Editing a minibinder against a bacterial dUTP diphosphatase

An arginine on a loop of the target offers a positive charge right beside an acidic stretch of strand. It belongs to dUTP diphosphatase from a Chloroflexota bacterium, paired here with a 93-residue minibinder. All structures and binding changes are computed rather than measured, reflecting how a model judges each variant's interface.

Target sequence: MQHKINIAKLHEEAIVPRKQTELATGFDLHACLNVDSITISTSPQLIPTGIAIEIPYGLDVQIRPRSGLTAKGIIAGYGTIDADYRGELFVTLYCLESLKEYTIENHDRIAQLIISKTAPINWEIVNSLDKTSRGNKGHGSTGRK

Starting binder: MEKKMSKEELKSLLRFFRILRKLAKEEEEDGINYSEDVEEIKKFYLKKFEEKYGISLMPDPELKKKFNEMMDKPMTSAQIKIAVEIAEKRLKE

Here is the predicted structure of the unmutated complex.
């Protein structure tokens, strides 16, 4: 059964986040600008998306970069959206120094939403952990040479 | 009849065409279904231009034809690119 997340369009031109393919993990976020384009630089800048969401209990919604932009040197800051936040979603974007500037056009896909279930847990403090075939070899056996 | 589209009105129409072209291209390349968003955007721009021009919608016959075609049927990104190019040319004049 699918979860329902209420979404509000704050501008009539805003685009609802959708998956690129049926198997994609993320839902694309589109810029929703009052202008045709905006130039971002090495200083972080908030880019509006024109949408707001209502996160139901038990879901975690994260803003994550798109790999295609990251490969070009455009970085989207990670963003956890608090479940009680009802404001516009913004994506923090900036360029790596090697790129310096990049022009975001209106409705470009600038980030993605990753939606997961939360896992309610209680920590249990123990004196030792059960051995596995890997044991503690992840750092010792593969580490420094 | 003597009215021409202002540069501001041409920029607004160009913005509309560019949005539809971008969404059509993503539908073609990625298979995403933007039909609900497209219909809401069409309604917004139809209302905007009806309020400005009334029954004629706009005085430029070539742009009016492209606008009406987009309202009547889905168009490919390549077809919308033609409309974008016409609007860009008008804006430079």
């Amino acid at each position: 059964m699918q979860h329902k997340i209420n979404i509000a369009k704050l501008h009539e031109e805003a685009i609802v986040p959708r998956k690129q393919t049926e198997l994609a993990t993320g839902f694309d976020l589109h810029a929703c600008l009052n202008v045709d384009s905006i130039t971002i630089s090495t200083s972080p800048q908030l880019i509006p998306t024109g949408i707001a969401i209502e996160i139901p209990y038990g879901l975690d919604v994260q803003i994550r970069p798109r790999s295609g932009l990251t490969a070009k040197g455009i970085i989207a800051g990670y963003g956890t959206i608090d479940a009680d936040y009802r404001g516009e979603l913004f994506v923090t974007l900036y360029c790596l120094e090697s790129l310096k500037e990049y022009t975001i056009e209106n409705h470009d896909r600038i980030a993605q939403l990753i939606i997961s279930k939360t896992a309610p847990i209680n920590w249990e403090i123990v004196n030792s952990l059960d051995k596995t075939s890997r044991g503690n070899k992840g750092h010792g056996s593969t580490g420094r040479k | 009849m003597e009215k021409k589209m202002s540069k501001e009105e041409l920029k607004s129409l160009l913005r509309f065409f560019r949005i539809l072209r971008k969404l059509a291209k993503e539908e073609e390349e990625d298979g995403i279904n933007y039909s609900e968003d497209v219909e809401e955007i069409k309604k917004f721009y139809l209302k905007k231009f009806e309020e400005k021009y009334g029954i004629s919608l706009m005085p430029d016959p070539e742009l009016k034809k492209k606008f009406n075609e987009m309202m009547d049927k889905p168009m490919t990104s390549a077809q919308i690119k033609i409309a974008v190019e016409i609007a860009e040319k008008r804006l430079k004049e």

The binder's first helix meets that arginine, Arg109, with Glu26 and Asp30, while its Arg15 and Lys22 pair with target acids. A loop follows, setting Tyr34 against target Ile15, Arg18 and His30. The second helix runs past target Lys9, Glu12 and Glu13. Each candidate is made from the reference, the best design so far, and compared with it. Edits are always in the binder, and are carried forward only when a candidate becomes the reference.

1. Asp30 to Gln with Glu36 to Arg is predicted to be very harmful. In the first helix, Asp30 forms a salt bridge with target Arg109 and a hydrogen bond with Gln20; in the second, Glu36 grazes target Arg18. The candidate cannot be placed reliably. Losing negative charge near two arginines is a plausible cause, though neither edit is isolated.

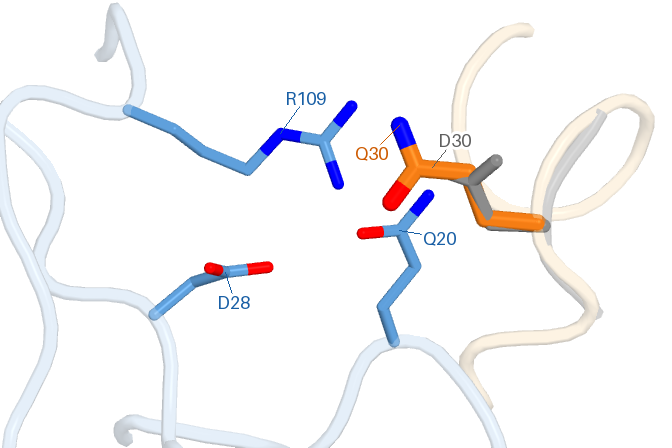
Asp30 to Gln, overlaid on the earlier pose, with the old side chain gray, the new one orange, and target Gln20, Asp28 and Arg109 blue. In every panel, a dashed line is a polar contact in that particular model; the text follows the consensus of the predictions, so the two can differ.

2. Phe44 to Leu is predicted to be harmless but no help, so the reference stays. Either side chain rests against target Glu12 from the second helix, suggesting that the ring is dispensable. Elsewhere, target Arg18 gains a salt bridge with binder Glu36 and loses a hydrogen bond to the backbone of binder Asn33.

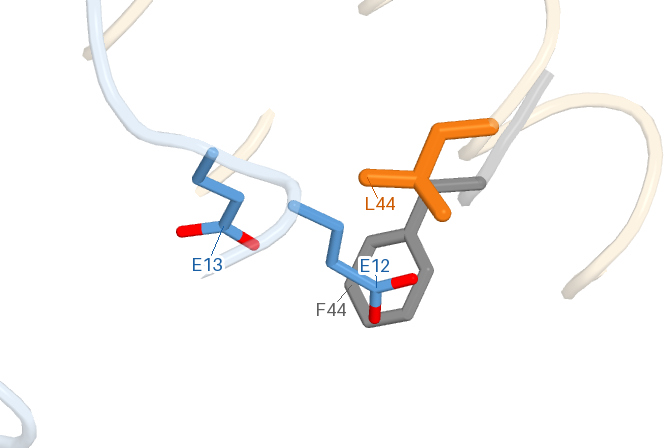
Phe44 to Leu beside target Glu12 and Glu13.

3. Glu26 to His comes out ahead in the prediction and becomes the reference. The glutamate pairs with target Arg109 and hydrogen-bonds to His30; the histidine hydrogen-bonds to Arg109 and the backbone of target His107. Binder Glu29 now makes a salt bridge with Arg109, and Glu36 with target Arg18, which may offset the lost charge pair.

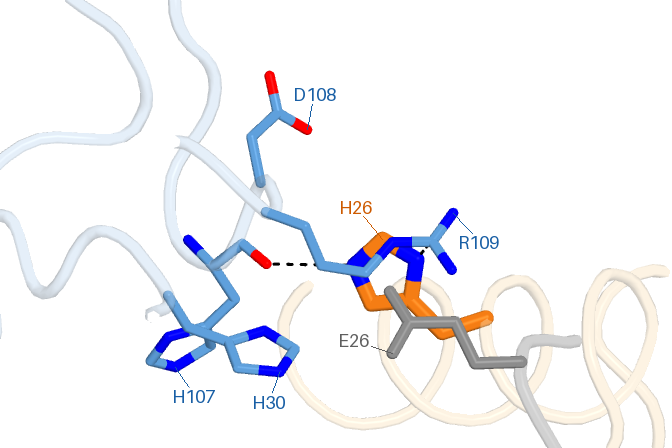
Glu26 to His among target His30, His107, Asp108 and Arg109.

4. Asn33 to Gln gives a much poorer predicted binder. In the binder's loop, the asparagine only brushes target Arg18, whereas the glutamine's backbone hydrogen-bonds to it. These contacts do not explain the loss.

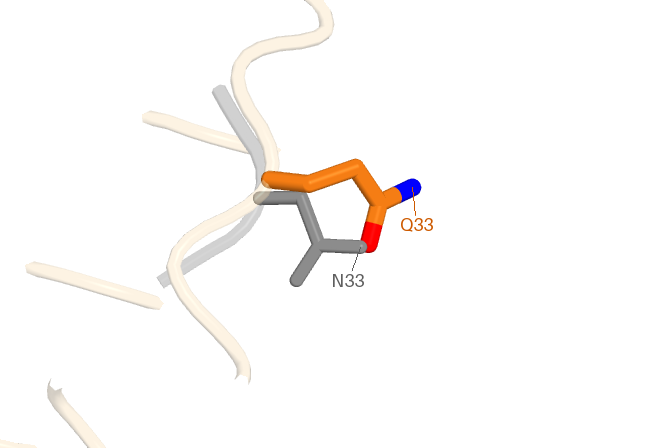
Asn33 to Gln, with no target residue near enough to draw.

5. With His26 to Tyr and Tyr45 to Lys, the modelled interface deteriorates. Tyr26 lies against target His30 and bonds to the Arg109 backbone, but gives up the bond to His107. In the second helix, Lys45 replaces the tyrosine's packing and hydrogen bond to target Glu13 with a salt bridge. Binder Glu29 and Glu36 lose their bridges, and either edit could be responsible.

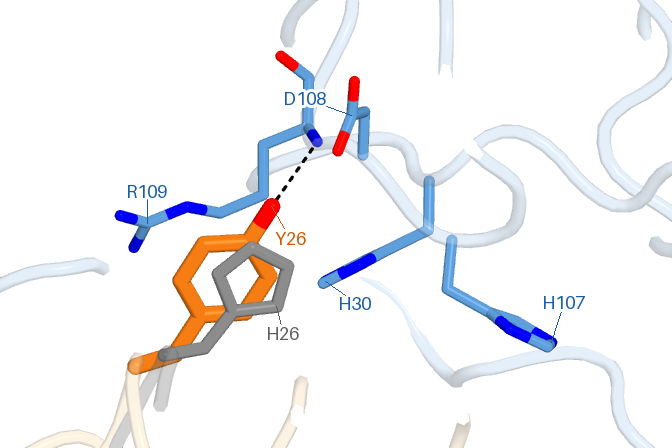
His26 to Tyr among target His30, His107, Asp108 and Arg109.

6. Lys22 to Ala comes out behind in the prediction. From the first helix, the lysine lies along target His107 and forms salt bridges with Glu105 and Asp108. Alanine hardly reaches Asn106 and His107, so this acidic patch appears to favor a long, positive side chain.

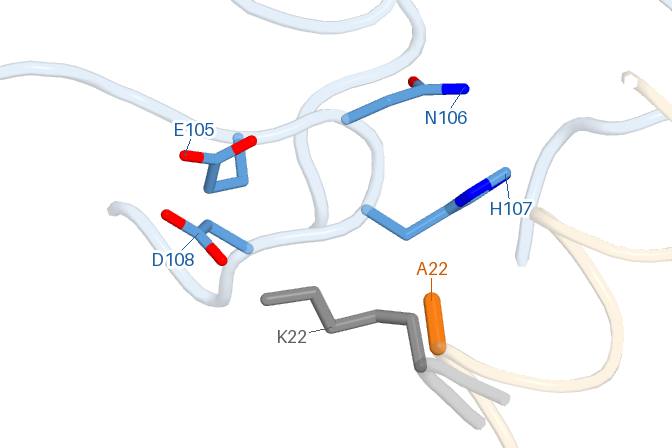
Lys22 to Ala facing target Glu105, Asn106, His107 and Asp108.

7. Asp30 to Asn with Tyr34 to Val falls far behind in the prediction. Asp30 pairs with target Arg109, despite lying near the like-charged Asp28, while Tyr34 covers target Ile15 and hydrogen-bonds to His30. The candidate has no dependable bound arrangement, and the costs of losing the charge and the ring cannot be separated.

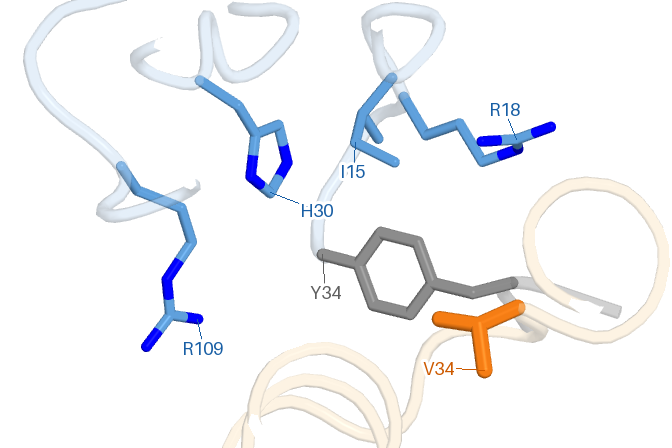
Tyr34 to Val, overlaid on the earlier pose, near target Ile15, Arg18, His30 and Arg109.

8. Ile41 to Val is predicted to be harmful. This second-helix position still touches target Glu13 with one carbon fewer, but binder Tyr34 loses its hydrogen bond to target His30. The smaller side chain may let the binder settle differently, and a new bridge from binder Arg15 to target Asp36 seems not to compensate.

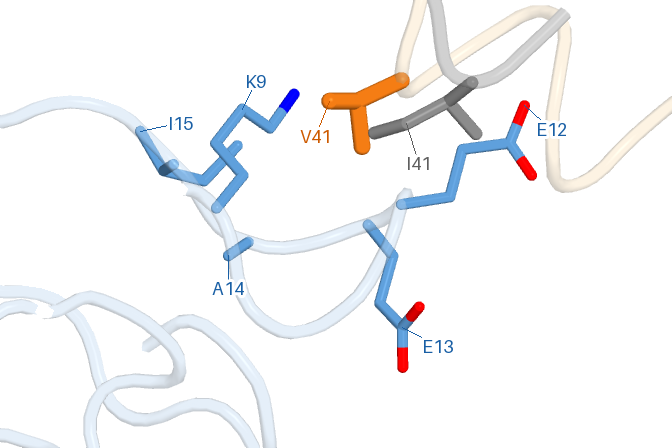
Ile41 to Val near target Lys9, Glu12, Glu13 and Ile15.

9. Asp37 to Asn and Phe44 to Ala, both in the second helix, make a far poorer predicted binder. Asn37 keeps the contacts with target Ile15 and the Val16 backbone but loses the salt bridge to Arg18. Ala44 still touches target Glu12. The missing charge, the reduced bulk or both could matter.

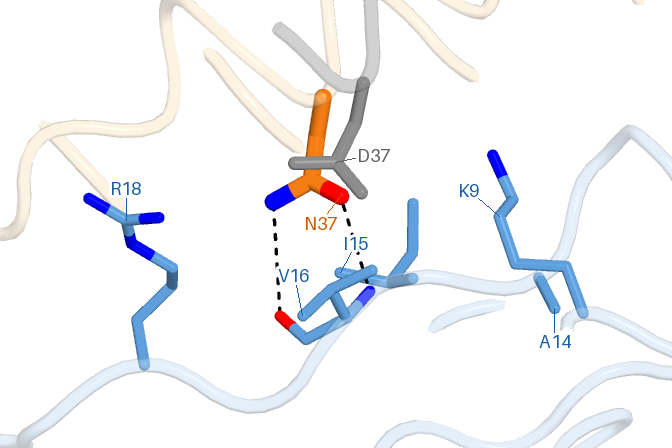
Asp37 to Asn near target Lys9, Ile15, Val16 and Arg18.

10. After Ile19 to Leu and Tyr45 to Leu, the modelled interface deteriorates sharply. In the reference, Ile19 of the first helix sits against target Glu13 and His107, and Tyr45 hydrogen-bonds to that same glutamate. The new contacts are too uncertain to read, but leucine branches differently from isoleucine and lacks tyrosine's hydroxyl, so either edit might spoil the fit.

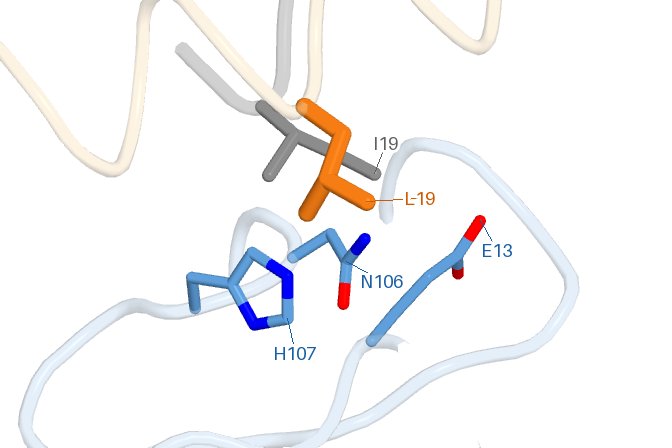
Ile19 to Leu, overlaid on the earlier pose, near target Glu13, Asn106 and His107.

11. His26 to Lys is predicted to be very harmful. Histidine hydrogen-bonds to target Arg109 and the His107 backbone, whereas the lysine candidate finds no convincing placement. A full positive charge is probably repelled by the arginine, even though lysine suits position 22, just one helical turn away.

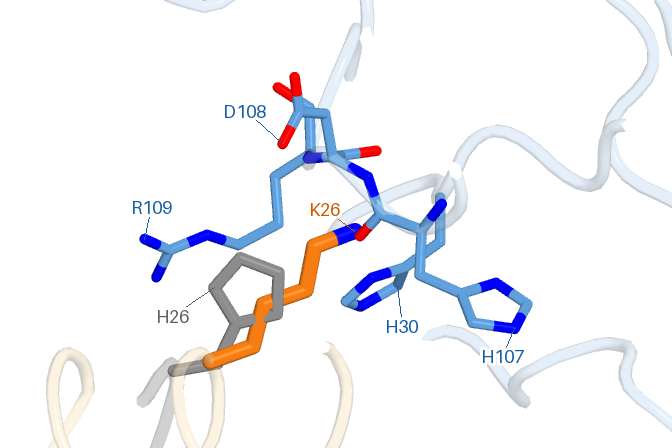
His26 to Lys, overlaid on the earlier pose, among target His30, His107, Asp108 and Arg109.

12. Tyr34 to Ala comes out far behind in the prediction. A methyl group can replace neither the ring against target Ile15 and His30 nor the hydrogen bond to His30, and the binder's position becomes uncertain. This single edit suggests that the tyrosine anchors the loop.

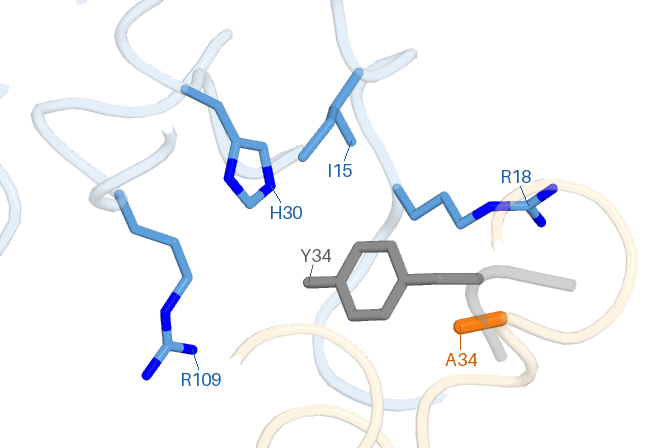
Tyr34 to Ala near target Ile15, Arg18, His30 and Arg109.

13. Arg18 to Tyr with Asn33 to Asp gives a better predicted binder, the new reference. In the first helix, Tyr18 stays against target Asp36, while the salt bridge to that acid passes to binder Arg15. Asp33, like the asparagine, only skims the target's Arg18, although its negative charge may attract it. The gain comes despite binder Tyr34 losing its hydrogen bond to target His30.

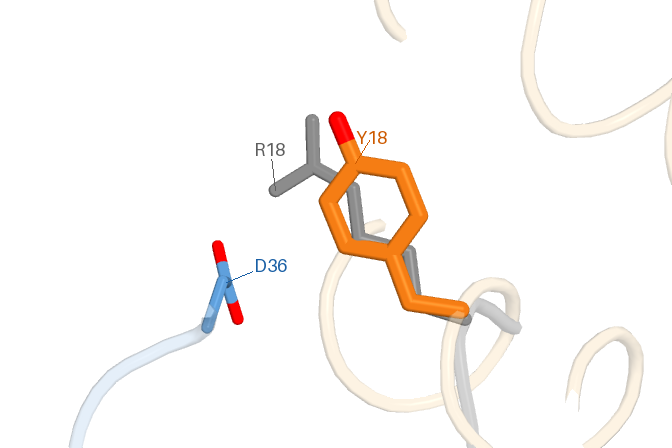
Binder Arg18 to Tyr beside target Asp36.

14. Glu40 to Lys with Phe44 to His is predicted to be very harmful. On the second helix, Glu40 lightly contacts target Lys9 and Phe44 rests on Glu12; the candidate yields no trustworthy complex. Repulsion between lysines or a more polar residue at 44 could contribute.

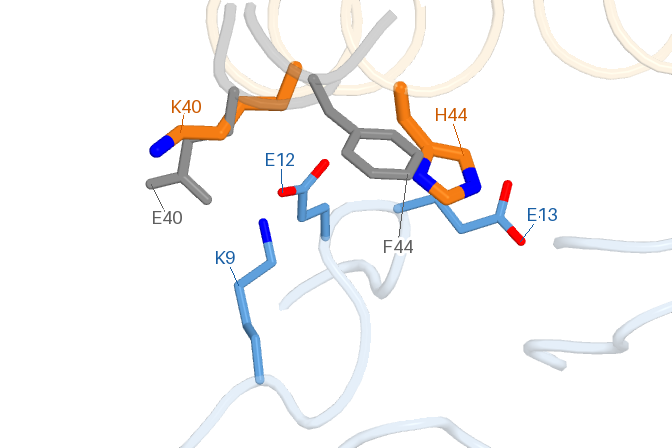
Phe44 to His and Glu40 to Lys near target Lys9, Glu12 and Glu13.

15. Tyr18 to Arg comes out about level in the prediction, so the reference keeps tyrosine. The restored arginine takes back the salt bridge with target Asp36 from binder Arg15. Because undoing this half of candidate 13 makes little difference, Asp33 is the likely source of that gain.

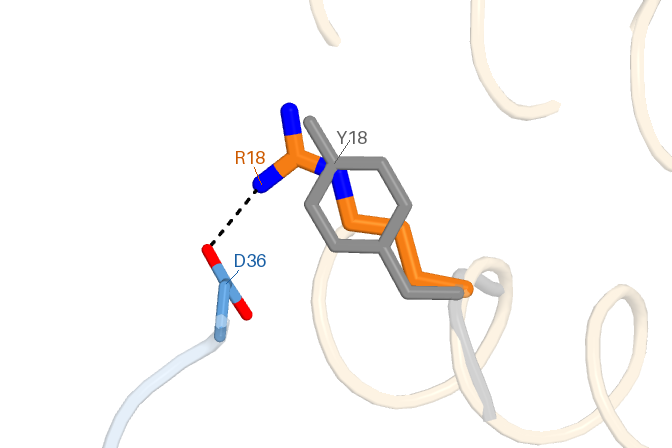
Tyr18 to Arg beside target Asp36.

16. Tyr34 to Val with Ile41 to Val produces a much poorer predicted binder. The edits shrink side chains that meet target Ile15, His30 and Glu13, and no reliable arrangement emerges. This agrees with candidates 8 and 12, where trimming either position alone is unfavorable.

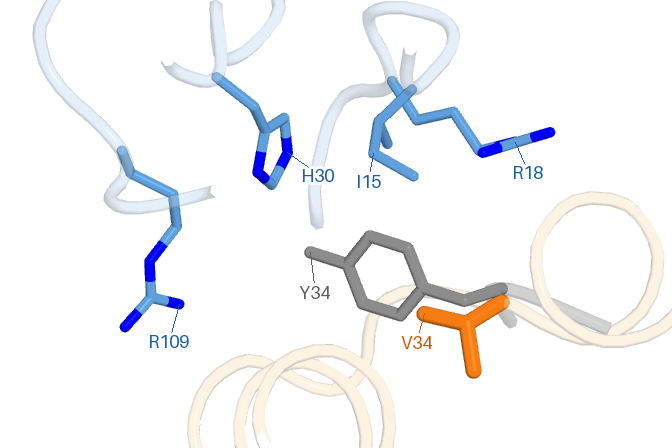
Tyr34 to Val, overlaid on the earlier pose, facing target Ile15, Arg18, His30 and Arg109.

17. With Ile32 to Thr and Phe44 to Leu, the modelled interface improves, and both edits are kept. In the loop, Ile32 presses against target Arg18, Lys19 and Gln20, which threonine only brushes. Binder Tyr34 now meets target Arg18 and regains its bond to His30, while Leu44 stays on Glu12. Leucine's neutrality in candidate 2 hints that a smaller, polar residue at 32 helps seat the loop, but that edit is not tested alone.

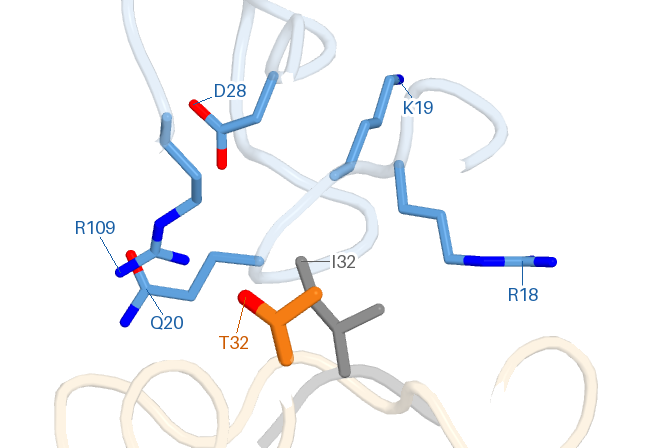
Ile32 to Thr near target Arg18, Lys19, Gln20 and Arg109.

Candidate 17 is the best design overall and a far better predicted binder than the start. It carries Arg18 to Tyr, Glu26 to His, Ile32 to Thr, Asn33 to Asp and Phe44 to Leu.

Final binder: MEKKMSKEELKSLLRFFYILRKLAKHEEEDGTDYSEDVEEIKKLYLKKFEEKYGISLMPDPELKKKFNEMMDKPMTSAQIKIAVEIAEKRLKE

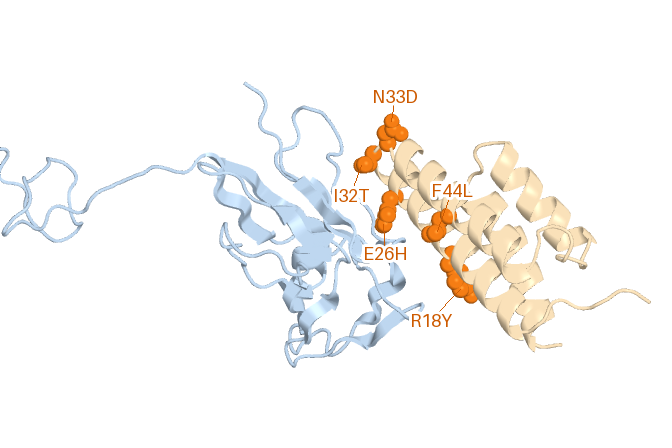
The final complex, with the target pale blue, the binder pale orange and the side chains that differ from the start as orange spheres.

Against this target, the predictions favor matching charge patch by patch. Binder Arg15 and Lys22 meet the target's acids, Glu29 and Asp30 meet its Arg109, and Glu36 and Asp37 meet its Arg18, with Asp33 nearby. Between the acidic strand and Arg109, position 26 does best with histidine, which can hydrogen-bond without a full charge.

They also favor Tyr34 against target Ile15 and His30, and isoleucine over valine at 41. Ile19 and Tyr45 around target Glu13, and threonine at 32, are supported only by paired edits. There is more freedom at binder position 18, which accepts arginine or tyrosine, and at 44, which accepts phenylalanine or leucine. The predictions argue against shortening Lys22 or Tyr34, placing lysine at 26 or glutamine at 33 and, less certainly, neutralizing or reversing the acids at 30, 36, 37 and 40.